Design review of a minibinder against a Virgibacillus YolD-like protein

The starting design is an 84-residue helical minibinder that lays its second helix across a YolD-like family protein from Virgibacillus. All structures and binding effects here are computed, not measured.

Target sequence: MQDRGTIKWTASTMMMPEQTAMLKKYFAETEHKEKPILDEQQLADINMKLQCALHNDLTVKVKHFKNHDYYHVKGKLKMINSKRCTLQLNDADHTEIAFENLLDVTVL

Starting design: SLILERKYKKVIKRLRKFGMPQAAFMLNLIYNNIEESEKKKLLRVLDKIEKLLIKLEKLPSRSKKEIRKVQKKIFKEFKNFANQ

Along that helix, Pro21 rests against target Glu40 and Leu43, Phe25 and Leu29 cover a largely hydrophobic patch, and Asn28 hydrogen-bonds to target Asn47. Ile30 and Asn33 meet the target around Ile80, Ser82 and Cys85. From the other helices, Arg16 pairs with target Glu40, Glu38 lies along target Lys83, and Ala82 meets target Cys85. Each trial is compared with the reference, the best design up to that point.

F78N changes a binder phenylalanine in helix 4 that only grazes target Cys85. It is likely neutral for binding. Asn78 makes no lasting contact, while binder Lys79 gains a salt bridge to target Glu100 and Asn28 loses its hydrogen bond. The ring appears dispensable, and the reference stays.

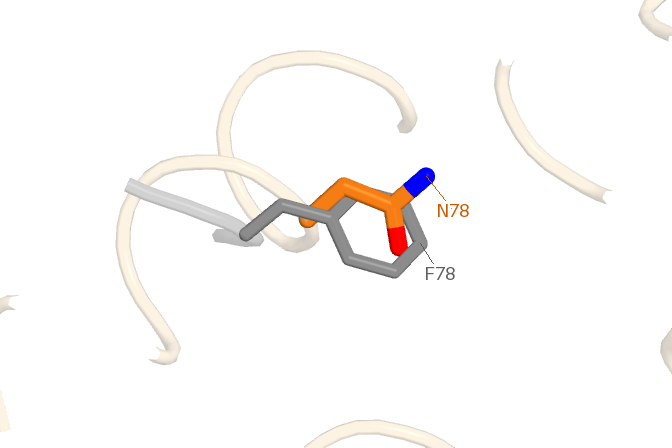
F78N, with the old side chain gray and the new one orange; target residues, blue in these close-ups, are too distant to appear here. In every panel, a dashed line is a polar contact in that particular model; the text goes by what most predictions agree on, which may be fewer bonds.

Q22L, M26R and N28Y come together in helix 2. Gln22 and Met26 brush target Phe99 and Glu100, Gln22 also skims Leu43, and Asn28 bonds to Asn47. The variant is predicted to hold the target far more loosely than the reference. It has no reliable modelled placement, so crowding by arginine or tyrosine is only a guess.

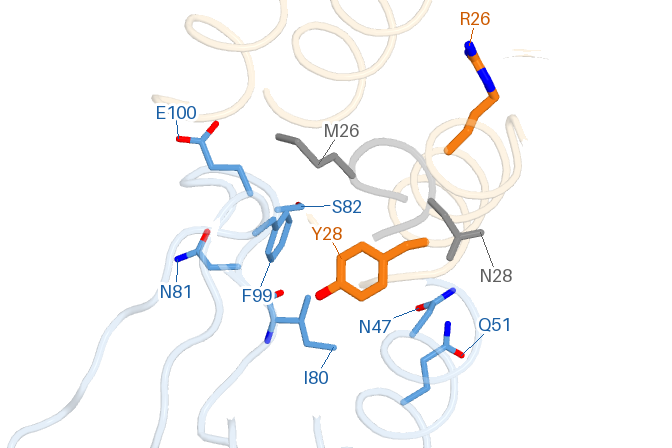
N28Y and M26R overlaid on the earlier pose, near target Asn47, Gln51, Phe99 and Glu100.

F25M replaces the binder ring that sits among target Leu43, Ile46, Asn47 and Leu102. The predicted effect on binding is detrimental. Methionine keeps Leu43 and Ile46 but loses the others, despite new contacts from binder Gln22, Met26 and Asn28. A broad, rigid ring probably fills this patch better than a flexible chain.

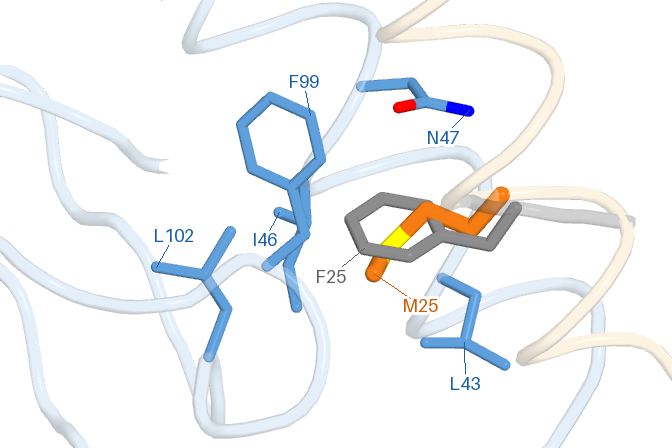
F25M among target Leu43, Ile46, Asn47, Phe99 and Leu102.

E35M alters a binder loop residue in faint contact with target Ser82. Predicted binding is preserved. Met35 has no stable partner, though neighboring Ile34 gains a backbone hydrogen bond to Ser82. The side chain seems peripheral, and the change is not kept.

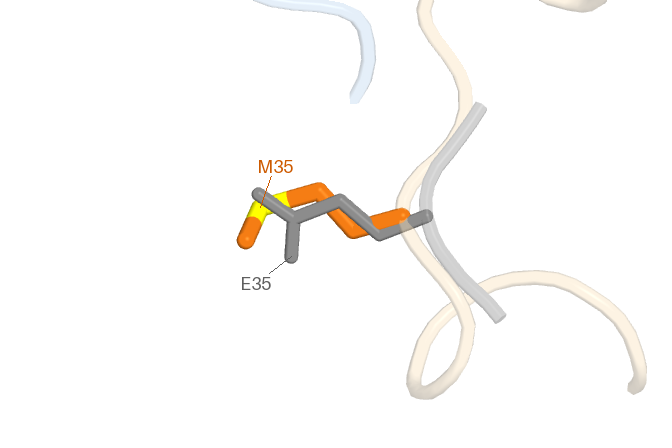
E35M, with no target residue near enough to draw.

F81Y adds a hydroxyl to a helix 4 ring that lightly touches target Ser82, Lys83 and Cys85. It is likely beneficial for binding, and becomes the reference. Tyr81 settles against Cys85. A more polar ring may suit this partly exposed edge, although no new hydrogen bond appears.

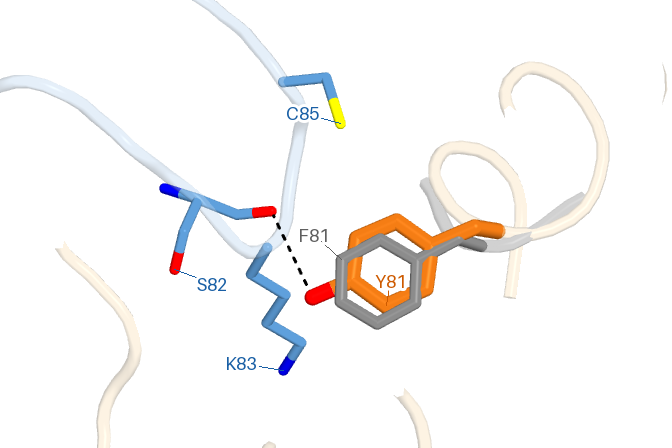
F81Y beside target Ser82, Lys83 and Cys85.

K41E reverses the charge of a helix 3 residue that grazes target Lys83. The binder is expected to grip more loosely than the reference. Glu41 finds no regular partner, and binder Glu38 leaves Lys83 to hydrogen-bond with target Ser82. An acid might seem attractive near a lysine, but here it may displace the neighboring glutamate.

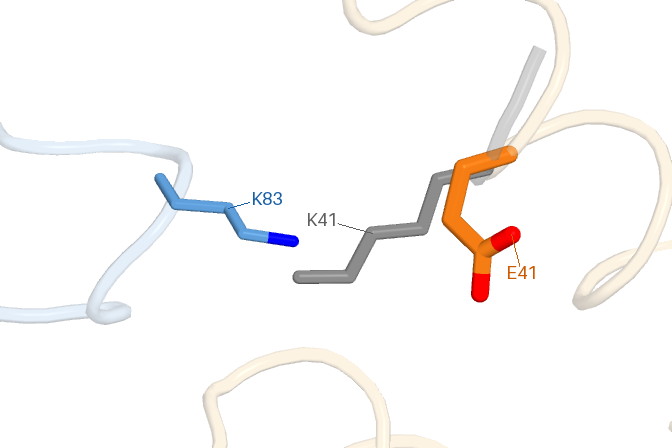
K41E near target Lys83.

R16K changes the helix 1 arginine that lies against target Glu40 and forms a salt bridge with it. The computed effect is neutral. Lysine keeps both interactions, suggesting that either long, positive side chain serves. Arg16 stays.

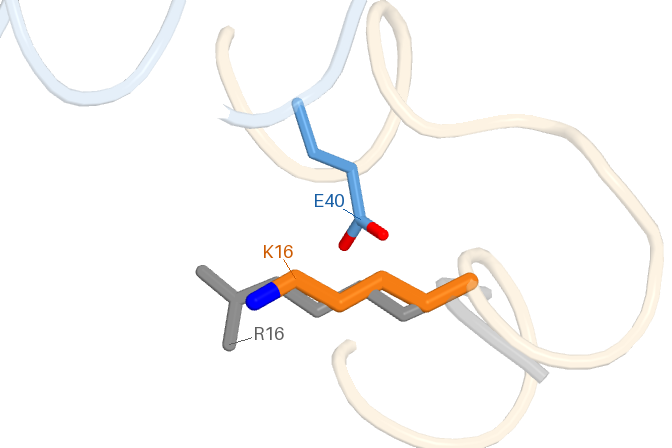
R16K facing target Glu40.

N28S shortens a binder residue that, in the current reference, only brushes target Asn47. Modelled binding is preserved. Serine hydrogen-bonds to Asn47, but such an exposed bond may gain little over one to water. The change is not carried forward.

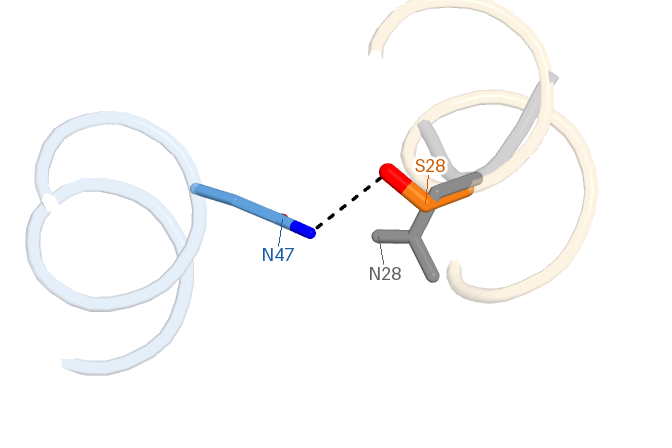
N28S next to target Asn47.

L29I reshapes the binder leucine that rests on target Phe99. It is likely detrimental to binding. Isoleucine still reaches Phe99, and binder Gln22, Met26 and Ala82 gain contacts, but Phe25 loses target Leu102. Branching close to the backbone may disturb the fit of the adjacent ring.

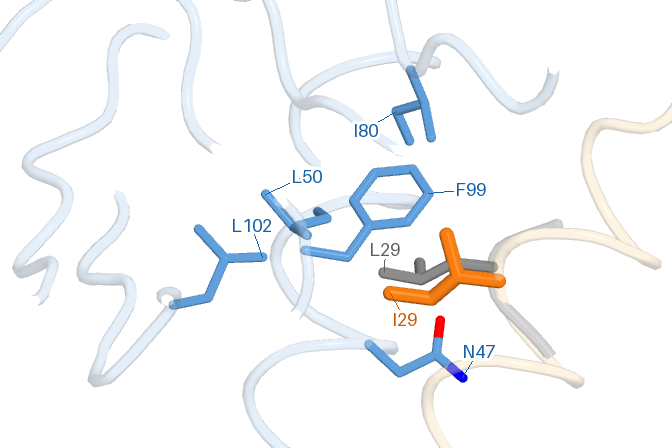
L29I among target Asn47, Leu50, Ile80, Phe99 and Leu102.

A82I enlarges the binder alanine that meets target Cys85. The variant is predicted to hold on far more loosely. Ile82 still touches Cys85 and binder Met26 gains target Phe99, but Tyr81 loses its contact with Cys85. The extra bulk probably keeps helix 4 from seating closely.

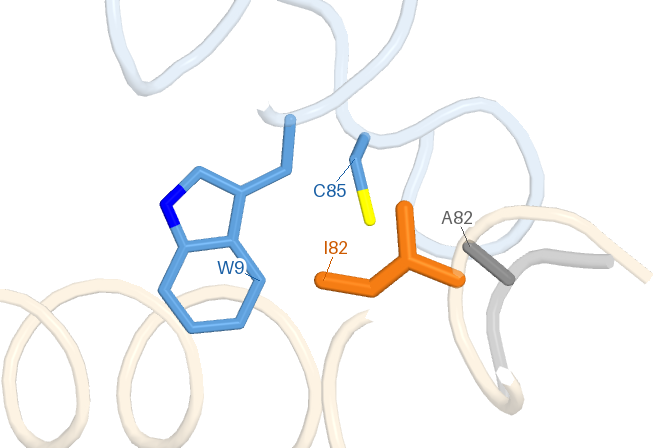
A82I near target Trp9 and Cys85, with the old binder overlaid on the new pose.

N28L, N32Q and Y81W arrive together. Binder Asn28 skims target Asn47, Asn32 has no consistent contact, and Tyr81 leans on Cys85. The predicted effect is favorable, and all three enter the reference. Leu28 lies against Asn47, Gln32 hydrogen-bonds to Asn47 and Gln51, and Trp81 bonds to the backbone of target Ser82. Binder Met26 also gains Cys85 and Phe99, and Glu38 forms a salt bridge with Lys83. Longer reach at 32 and a ring NH at 81 plausibly help, but the credit cannot be divided.

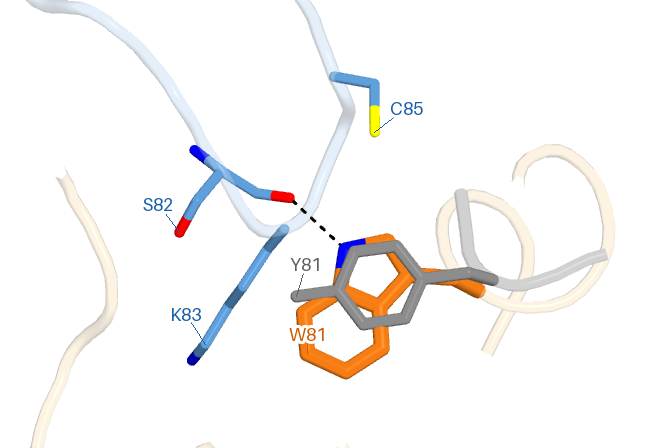
Y81W beside target Ser82, Lys83 and Cys85.

Q32N, L43I and W81F change the binder glutamine bonded to target Asn47 and Gln51, a helix 3 leucine with no lasting target contact, and the tryptophan bonded to Ser82. Predicted binding is greatly impaired. Asn32 only grazes its partners, Ile43 stays off the target, and Phe81 rests on Cys85 without a hydrogen bond. The Glu38 salt bridge and Met26's contacts with Cys85 and Phe99 also go. The lost polar bonds are a likely cause, though no change is isolated.

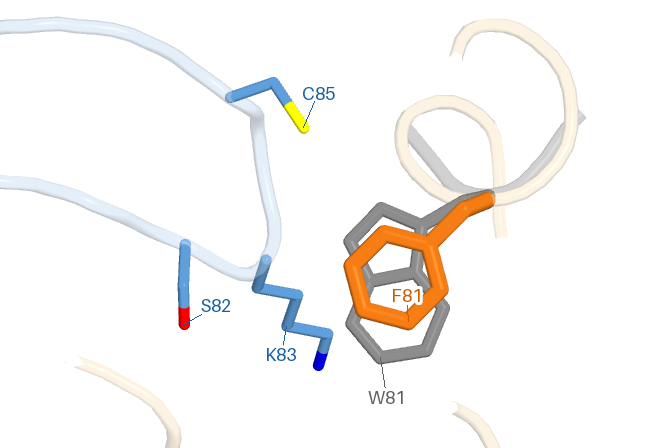
W81F beside target Ser82, Lys83 and Cys85.

Q32D alters only the binder glutamine that bonds to target Asn47 and Gln51. It is likely to be strongly detrimental to binding. Aspartate makes just glancing contact with them. It is shorter, charged and unable to donate a side-chain hydrogen bond, so both reach and chemistry probably matter.

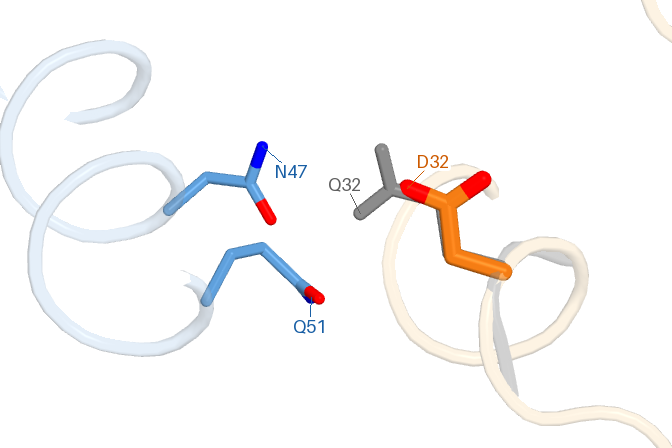
Q32D facing target Asn47 and Gln51.

L29A, E38D and A82L change the binder's contact with target Phe99, its salt bridge to Lys83, and the alanine now against Arg84 and Cys85. The binder is expected to hold on far more loosely, and no trustworthy pose emerges. Bulk at 82 echoes A82I, but shortening either of the other side chains could also be responsible.

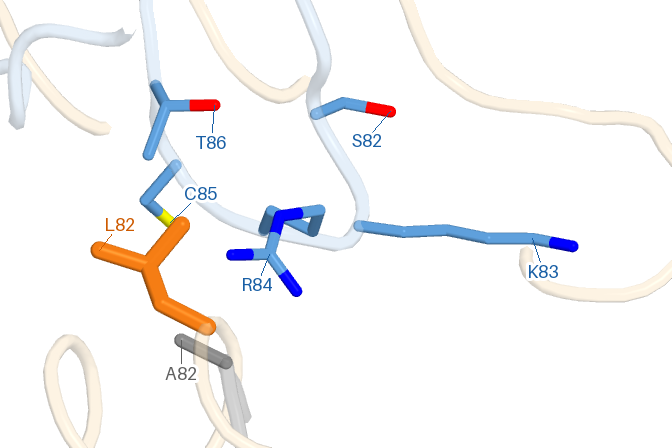
A82L overlaid on the earlier pose, near target Ser82, Lys83, Arg84, Cys85 and Thr86.

L46V trims a binder residue in helix 3 that has no persistent target contact. The computed effect is neutral. Valine also stays clear of the target, which probably explains the indifference. Leu46 remains.

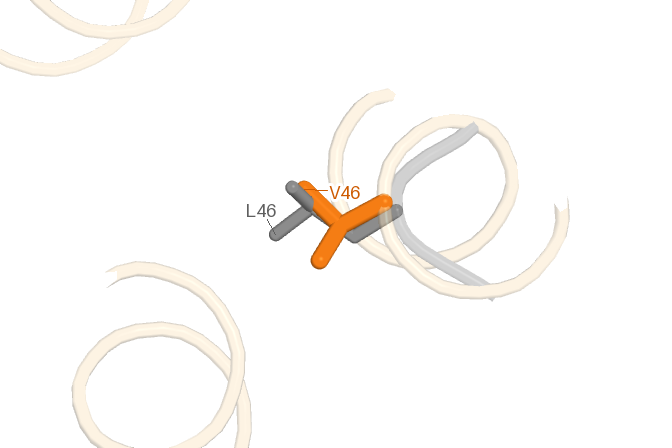
L46V, with no target residue within drawing range.

L28F enlarges the binder leucine lying against target Asn47. Modelled binding is impaired. The ring touches both Asn47 and Gln51, but binder Gln32 loses its bond to Gln51. Further along, Pro21 gains target Leu43 and Arg16 no longer presses against Glu40. The ring seems to intrude on space that Gln32 needs.

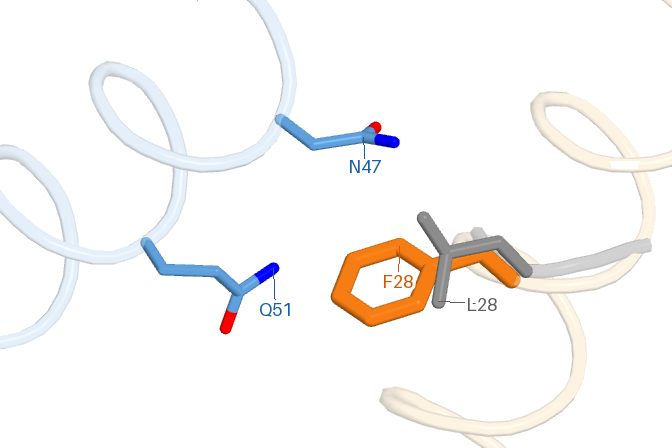
L28F against target Asn47 and Gln51.

P21A, Q22V and M26H change binder residues resting, respectively, on target Glu40, on Leu43, and on Cys85, Phe99 and Glu100. Together they are likely to be very detrimental to binding. Ala21 keeps Glu40, Val22 only skims Leu38 and Leu43, and His26 keeps Phe99 and Glu100 but loses Cys85. Binder Ala82 also loses Arg84. Thinner packing may explain the result, but the changes cannot be judged separately.

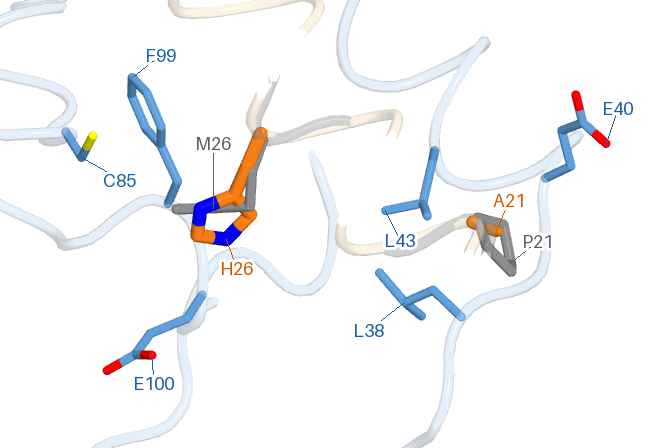
M26H and P21A near target Glu40, Leu43, Cys85, Phe99 and Glu100.

The best design overall carries N28L, N32Q and F81W, the last reached by way of tyrosine. It is predicted to bind far better than the starting design, with a confidently modelled interface.

Final design: SLILERKYKKVIKRLRKFGMPQAAFMLLLIYQNIEESEKKKLLRVLDKIEKLLIKLEKLPSRSKKEIRKVQKKIFKEFKNWANQ

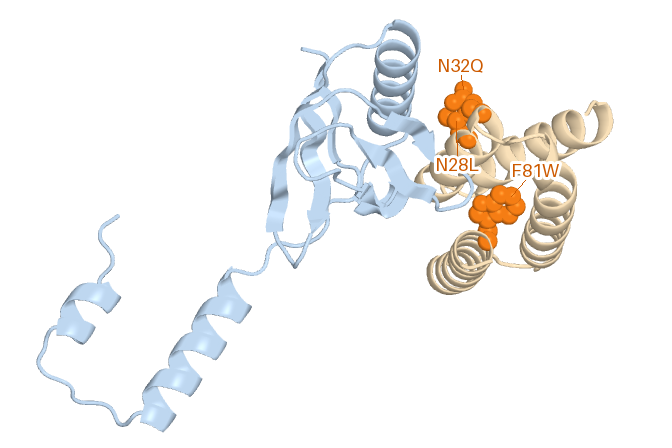
The final complex, with the target pale blue, the binder pale orange and side chains that differ from the start as orange spheres.

Against this target, the predictions favor a closely fitted hydrophobic center on helix 2: phenylalanine at binder position 25 over target Leu43, Ile46 and Leu102, and leucine at 29 on Phe99. Met26 adds to that surface, though it was never changed alone. Beside the center, they favor glutamine at 32, reaching target Asn47 and Gln51, with a modest side chain such as leucine at 28.

At the edges, they favor a polar aromatic at binder position 81, either tyrosine or, in the best combination, tryptophan, next to a small alanine at 82. The best design also keeps a positive residue at 16 for target Glu40, Glu38 for target Lys83, and Asn33's backbone bond to target Ser82. Binder positions 35, 46 and 78 tolerate the changes tried. The predictions argue against methionine at 25, isoleucine at 29, a large ring at 28, aspartate at 32, glutamate at 41 and added bulk at 82.